The target was a bacterial 5-formyltetrahydrofolate cyclo-ligase.

Target sequence: MESKAENRKKILQMLKNFSDYEKRRQNKDVLKQLTASSKWKSAKKIALYMSMPIEFNLTELFDQSDDKEILIPKCLPERQMIFAKYDKENLVRSKFGLLEPKSEIAVEPDFILVPGLIWNDEGYRIGFGGGYYDRYLANFEGSTASVLYDFQKMDFEAESHDIAVQELFIGRKNNEF

Starting minibinder sequence: SEEERKRELMRELRKLFYELLEKYGVELDEEEAEELYDSAEAFYEYFVLAIPGAENYPFEEQFELFEEAFEDALEEYRQ

Computed backbone of the complex, before any changes:
């Protein structure tokens, strides 16, 4: 059985080689699935992450101007994390070059899109978050989901303290005709 | 060449890894150390791919990224 490190390296290589065309196509497909879902439609306070270039691109979701409040993560000392209101005029950069809210006012989301690198069929994930999302999710009772490209779903055994997301929205290969 | 630079960097990162074990007071046998190193290397590679321009950083900045990756790997290991 391959280690987490081996699986991470494999998927990182696939993401590096993933064409821009296919990435955009799968982004559109997955976001259409997500925004059509009941969890998304019913959510009022949605937590999104500020995508790194190799991550799933969430930019279109930030353009939501209806009755949803968009929240983004801010890392705190001792591997704690909050979500705060997204305001594009009030962002700061973290150590990793990610944009974070300048606000330190915590807001509890009712729906969280959870980042990661690899997911299995049960909704468990392998990621690079330093335990920030797992720590937050341990006491979170709202809805959770992840968005991923088709090759990011793999078989692996979850560890005892891992927390599965409730729903996966997965890219689809082009149909053959 | 880029291949020679990358090999030199990875050698230096492995040396740094053992310095970080001492700095953080971590005692591991050889098998445990190799497992932790592989994890730290994977976190580091992710950071380099995720941060625009990071692969071209001077070695000193690469060492800073690796220490961040080491801390993340250590946190995961201690779970």
């Amino acid at each position: 059985m391959e280690s987490k490190a081996e699986n991470r390296k494999k998927i990182l290589q696939m993401l590096k080689n993933f064409s821009d065309y296919e990435k955009r196509r799968q982004n559109k497909d997955v976001l259409k699935q997500l925004t059509a879902s009941s969890k998304w439609k019913s959510a009022k306070k949605i937590a999104l992450y500020m995508s790194m270039p190799i991550e799933f691109n969430l930019t279109e979701l930030f353009d939501q101007s209806d009755d949803k409040e968009i929240l983004i993560p801010k890392c705190l000392p001792e591997r704690q994390m909050i979500f705060a209101k997204y305001d594009k005029e009030n962002l700061v950069r973290s150590k990793f070059g990610l944009l974070e809210p300048k606000s330190e006012i915590a807001v509890e989301p009712d729906f969280i899109l959870v980042p990661g690198l690899i997911w299995n069929d049960e909704g468990y994930r392998i990621g690079f978050g330093g335990g920030y999302y797992d720590r937050y999710l341990a006491n979170f009772e709202g809805s959770t989901a992840s968005v991923l490209y088709d090759f990011q779903k793999m078989d692996f055994e979850a560890e005892s303290h891992d927390i599965a997301v409730q729903e996966l929205f997965i890219g689809r290969k082009n149909n053959e005709f | 060449s880029e291949e020679e630079r990358k090999r030199e960097l990875m050698r230096e990162l492995r040396k740094l890894f053992y310095e970080l074990l001492e700095k953080y007071g971590v005692e591991l046998d050889e098998e445990e150390a190799e497992e932790l190193y592989d994890s730290a290397e994977a976190f580091y590679e992710y950071f380099v791919l995720a941060i625009p321009g990071a692969e071209n950083y001077p070695f000193e900045e690469q060492f800073e990224l690796f220490e961040e990756a080491f801390e993340d790997a250590l946190e995961e290991y201690r779970q």

All structures, and all judgments of whether a mutation helped, hurt or preserved binding, were computed rather than measured.

The first design combined E41D in the binder's second helix with P52I in the following loop, and its predicted affinity was about unchanged. Aspartate, though shorter than glutamate, kept the packing and salt bridge with target K9. Binder P52 had only grazed target P53, and isoleucine found no lasting partner. Neither mutation was kept.

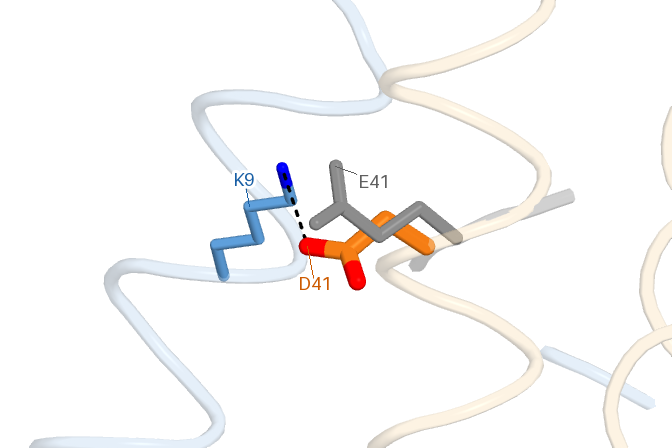
E41D beside target K9, with the old side chain in gray, the new one in orange and the target in blue. These views use one predicted model apiece and draw its polar contacts as dashes; the text goes by what most predictions agree on, which may be fewer bonds.

Pairing S39E with E41D was expected to strengthen binding. Serine had scarcely reached target A5 and R8, whereas glutamate lay against K4 and A5, hydrogen-bonded to the A5 backbone and formed a salt bridge with R8. Binder position 41 held target K9 as before. A longer, acidic residue at 39 plausibly suited this basic target helix, although S39E was never tried alone. This became the best design so far.

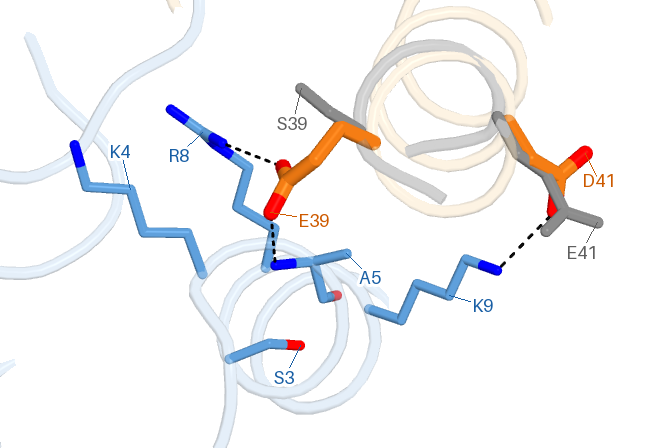
S39E and E41D with target K4, A5, R8 and K9.

The design adding E45M, also in the second helix, performed better in the predictions than the best design so far. Glutamate had only brushed target K9, while methionine rested against both K9 and L12. Its flexible, nonpolar side chain probably matched the leucine and the hydrocarbon stem of the lysine. E45M was carried forward.

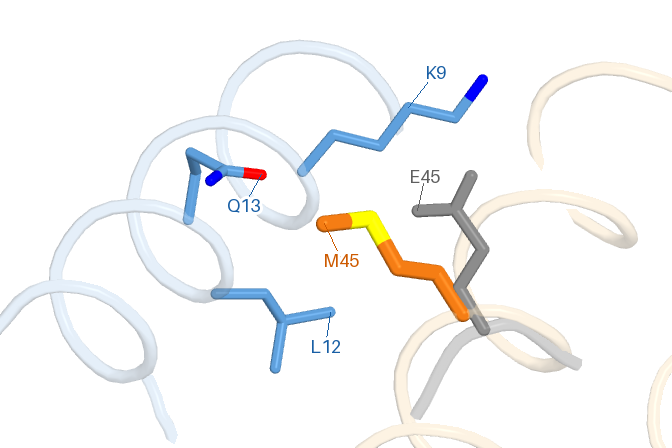
E45M with target K9, L12 and Q13.

When A42F was applied, modelled binding weakened sharply. Alanine had sat against target A5, R8 and K9. Phenylalanine kept R8 and reached L12, L117 and F128, but the binder shifted, and its E39 lost hold of target K4 and A5. The ring was apparently too bulky for the original arrangement, so alanine stayed.

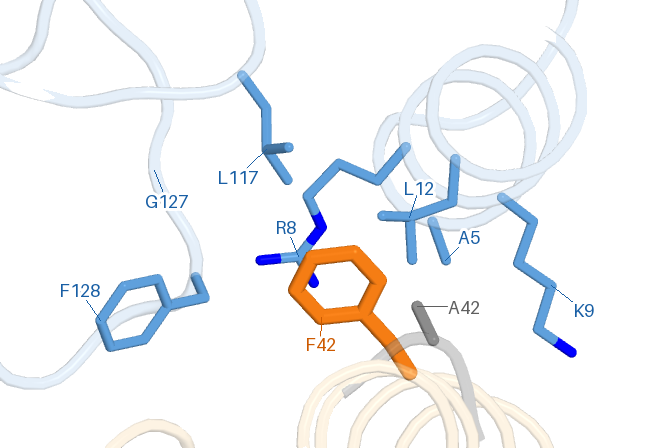
A42F among target A5, R8, K9, L12, L117 and F128.

Modelled with the target, the design carrying F43M and A50N bound about as well as the best design so far. Binder A50 had touched only target M52; asparagine added P53, I54 and a hydrogen bond to the I54 backbone. Meanwhile, methionine at 43 gave up most of phenylalanine's packing against target R8 and F128. A gain and a loss may have cancelled, and the pair was set aside.

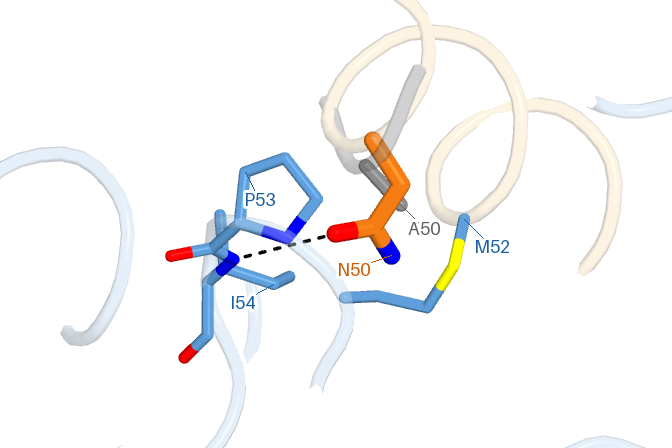
A50N with target M52, P53 and I54.

L49Q seemed to diminish predicted affinity greatly. Leucine, late in the second helix, had nestled among target L12, K16 and I54. Glutamine hydrogen-bonded to the L12 backbone but lost K16, and binder M45 came away from target L12. The new bond probably could not repay the cost of placing a polar amide in a greasy patch. Leucine was retained.

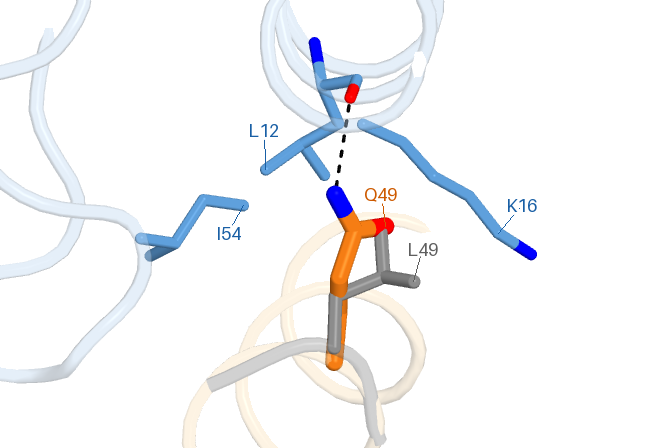
L49Q with target L12, K16 and I54.

E68L, in the third helix, registered as making little difference to computed affinity. Leucine leaned on target F96 just as glutamate had, and a new salt bridge between binder E64 and target K95 brought no evident benefit. The mutation was not kept.

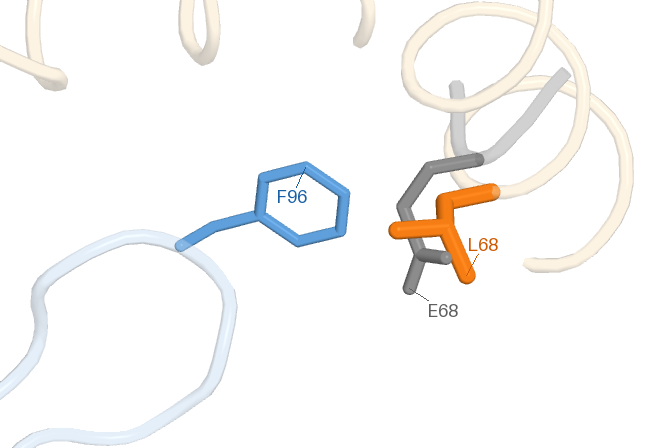
E68L beside target F96.

The expectation for M45N with D72Q was much weaker binding. Binder M45 had covered target K9 and L12, and D72 in the third helix had paired with target R79. The mutations removed a hydrophobic side chain and a charge, but the complex could not be modelled reliably, so no new contacts could explain the result. Both were dropped.

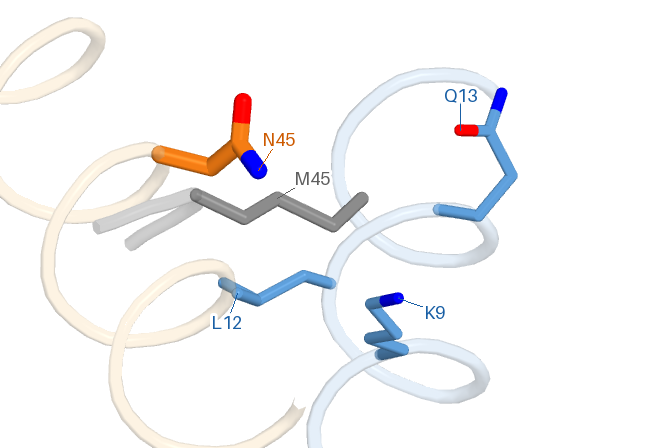
M45N with target K9, L12 and Q13.

The design with D41E and A50N outperformed the best design so far in predicted binding. The restored glutamate kept its salt bridge to target K9, while asparagine again lay along target M52, P53 and I54 and bonded to the I54 backbone. Elsewhere, binder D38 and E55 gained salt bridges to target K9 and K16, respectively, and some packing was rearranged. Asparagine's fit to the loop, now with F43 intact, was a plausible cause, though the mutations were not separated. Both were carried forward.

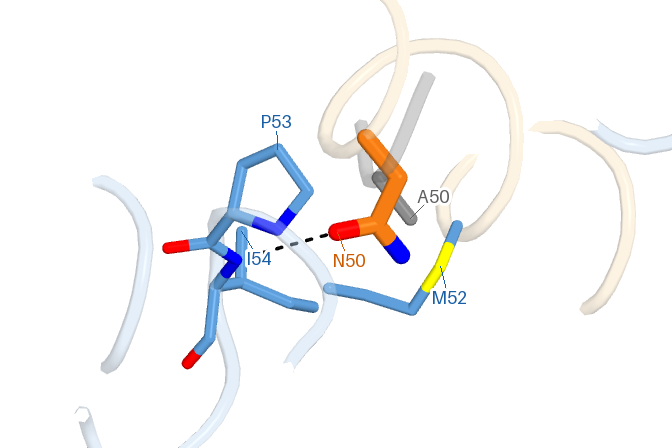
A50N against the target loop residues M52, P53 and I54.

With D38W and N50Q applied, binding was predicted to weaken greatly. Tryptophan, in the second helix, traded the salt bridge with target K9 for packing against E6. Glutamine kept the same loop contacts as asparagine, including the backbone hydrogen bond. The lost charge pairing may have mattered, but so might the strain of fitting a longer amide. Neither was adopted.

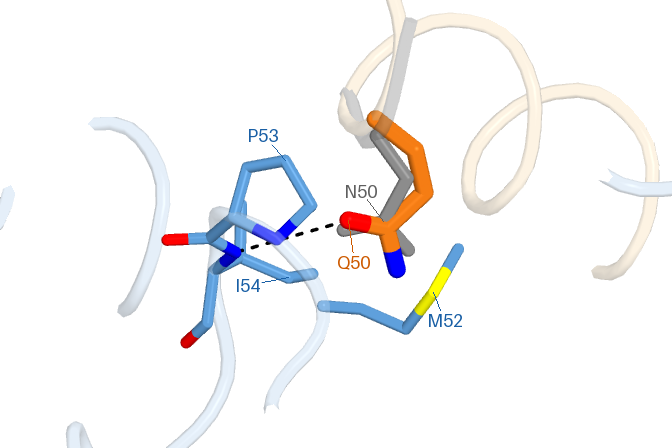
N50Q with target M52, P53 and I54.

In the modelled complex, the design bearing Y46W and L49V appeared to be a weaker binder. Tryptophan kept tyrosine's contacts with target L12, I54 and F128 and added target M52 and E55. The shorter valine held I54 but no longer reached L12 or K16, and the salt bridges from binder D38 and E55 disappeared. Those losses may have outweighed the larger ring's reach, and the pair was discarded.

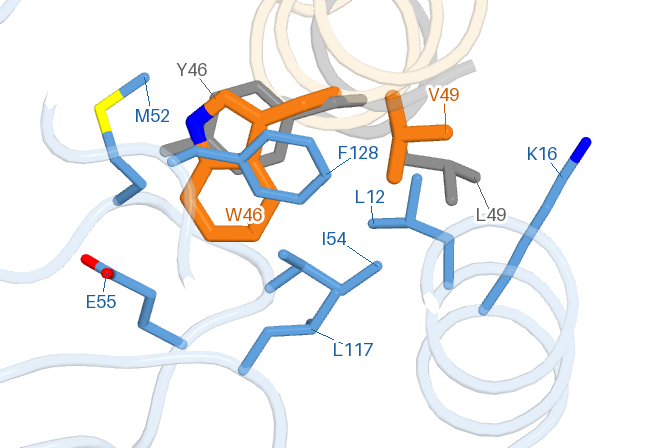
Y46W and L49V with target L12, K16, M52, I54, E55 and F128.

N50M on its own cut computed affinity steeply. Methionine touched target M52, I54 and E55, but lost P53 and could not donate a hydrogen bond to the I54 backbone. This suggested that the loop rewarded a well-placed polar group more than hydrophobic bulk. Asparagine stayed.

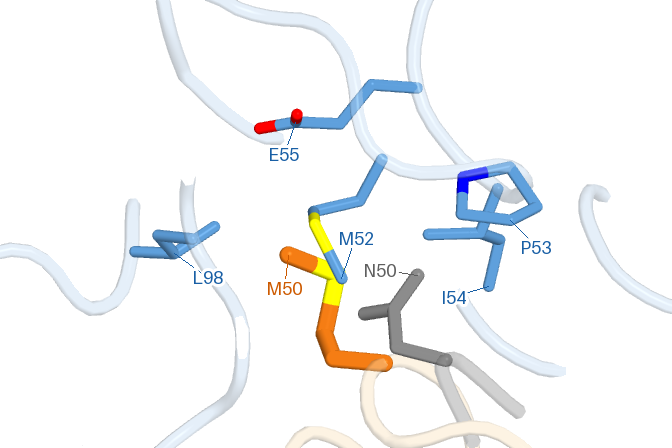
N50M with target M52, P53, I54 and E55.

M45E with Q79R was flagged for a large predicted loss of affinity. Glutamate at 45 only skimmed target L12, giving up methionine's packing on K9 and L12. At the binder's C terminus, arginine replaced a glancing contact with target R79 by a salt bridge to target D134. Since E45M alone had helped, its reversal was the likelier cause. Neither mutation was retained.

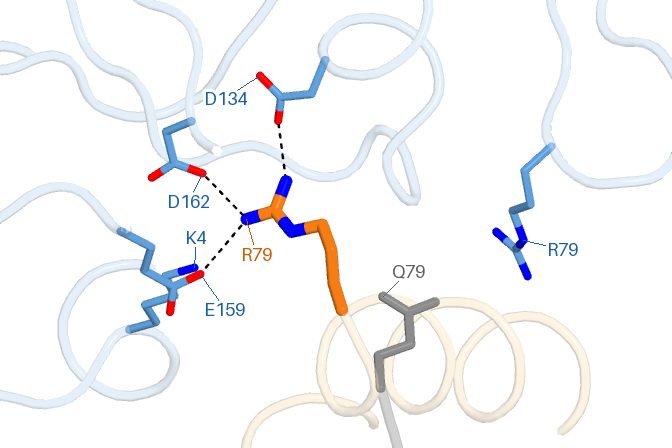
Binder Q79R with target K4, R79, D134, E159 and D162.

Y46V together with L49Y was expected to weaken binding severely. Valine still met target L12 and F128, and the new tyrosine met L12 and K16, but both positions lost I54. Binder M45 also slipped off target L12, and D38 lost its bridge to target K9. Moving the aromatic bulk one helical turn probably spoiled the fit, and the pair was dropped.

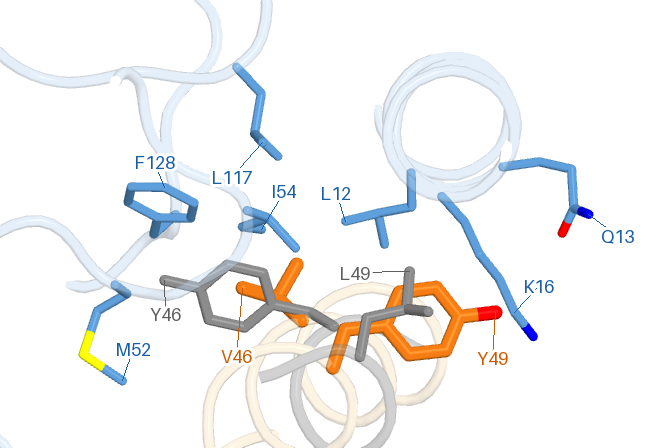
Y46V and L49Y with target L12, K16, I54 and F128.

The design with E39M and E41I fared worse in the predictions than the best design so far. The glutamates had formed salt bridges with target R8 and K9, and E39 had bonded to the target A5 backbone. Their nonpolar replacements hardly reached A5 and K9, and binder L49 lost target I54. This basic patch seemed to prefer acids, and both glutamates stayed.

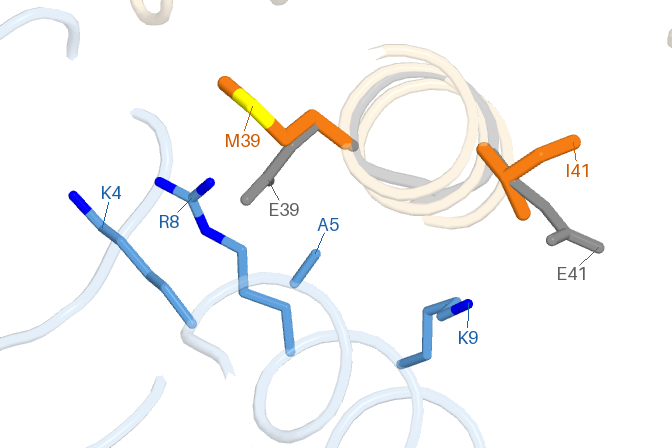
E39M and E41I with target K4, A5, R8 and K9.

The best design overall carried S39E, E45M and A50N, with position 41 back at its original glutamate. It was predicted to bind far better than the start, and its interface was modelled with confidence.

Final sequence: SEEERKRELMRELRKLFYELLEKYGVELDEEEAEELYDEAEAFYMYFVLNIPGAENYPFEEQFELFEEAFEDALEEYRQ

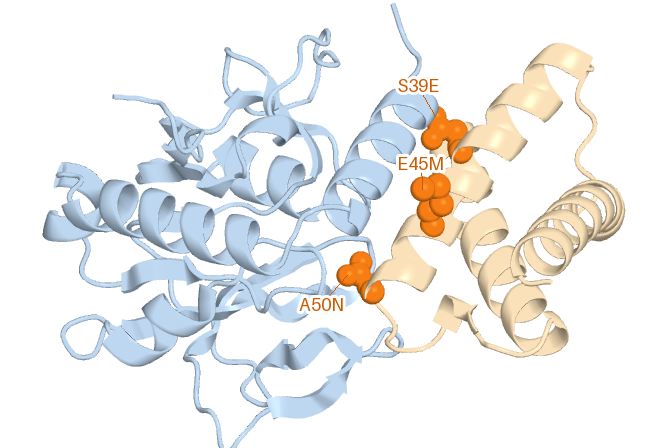
The final complex, with the target in pale blue, the binder in pale orange and side chains that differ from the start as orange spheres.

The predictions favored a binder whose second helix carried most of the interface. Acidic side chains at binder positions 38, 39 and 41 met target R8 and K9. Binder F43, M45, Y46 and L49 supplied aromatic and nonpolar packing across target L12, I54 and F128, position 42 stayed small, and asparagine at 50 hydrogen-bonded to the target's I54 backbone. Around this core, binder E55, E75 and E76 paired with target K16, R79 and R8, respectively.

The predictions disfavored a bulky ring at 42, polar residues at 45 or 49, and methionine at 50. On the less direct evidence of paired mutations, they also argued against removing the acids at 38, 39 and 41 or resizing the side chains at 46 and 49. Added contacts did not improve predicted binding when they came at the expense of this fit.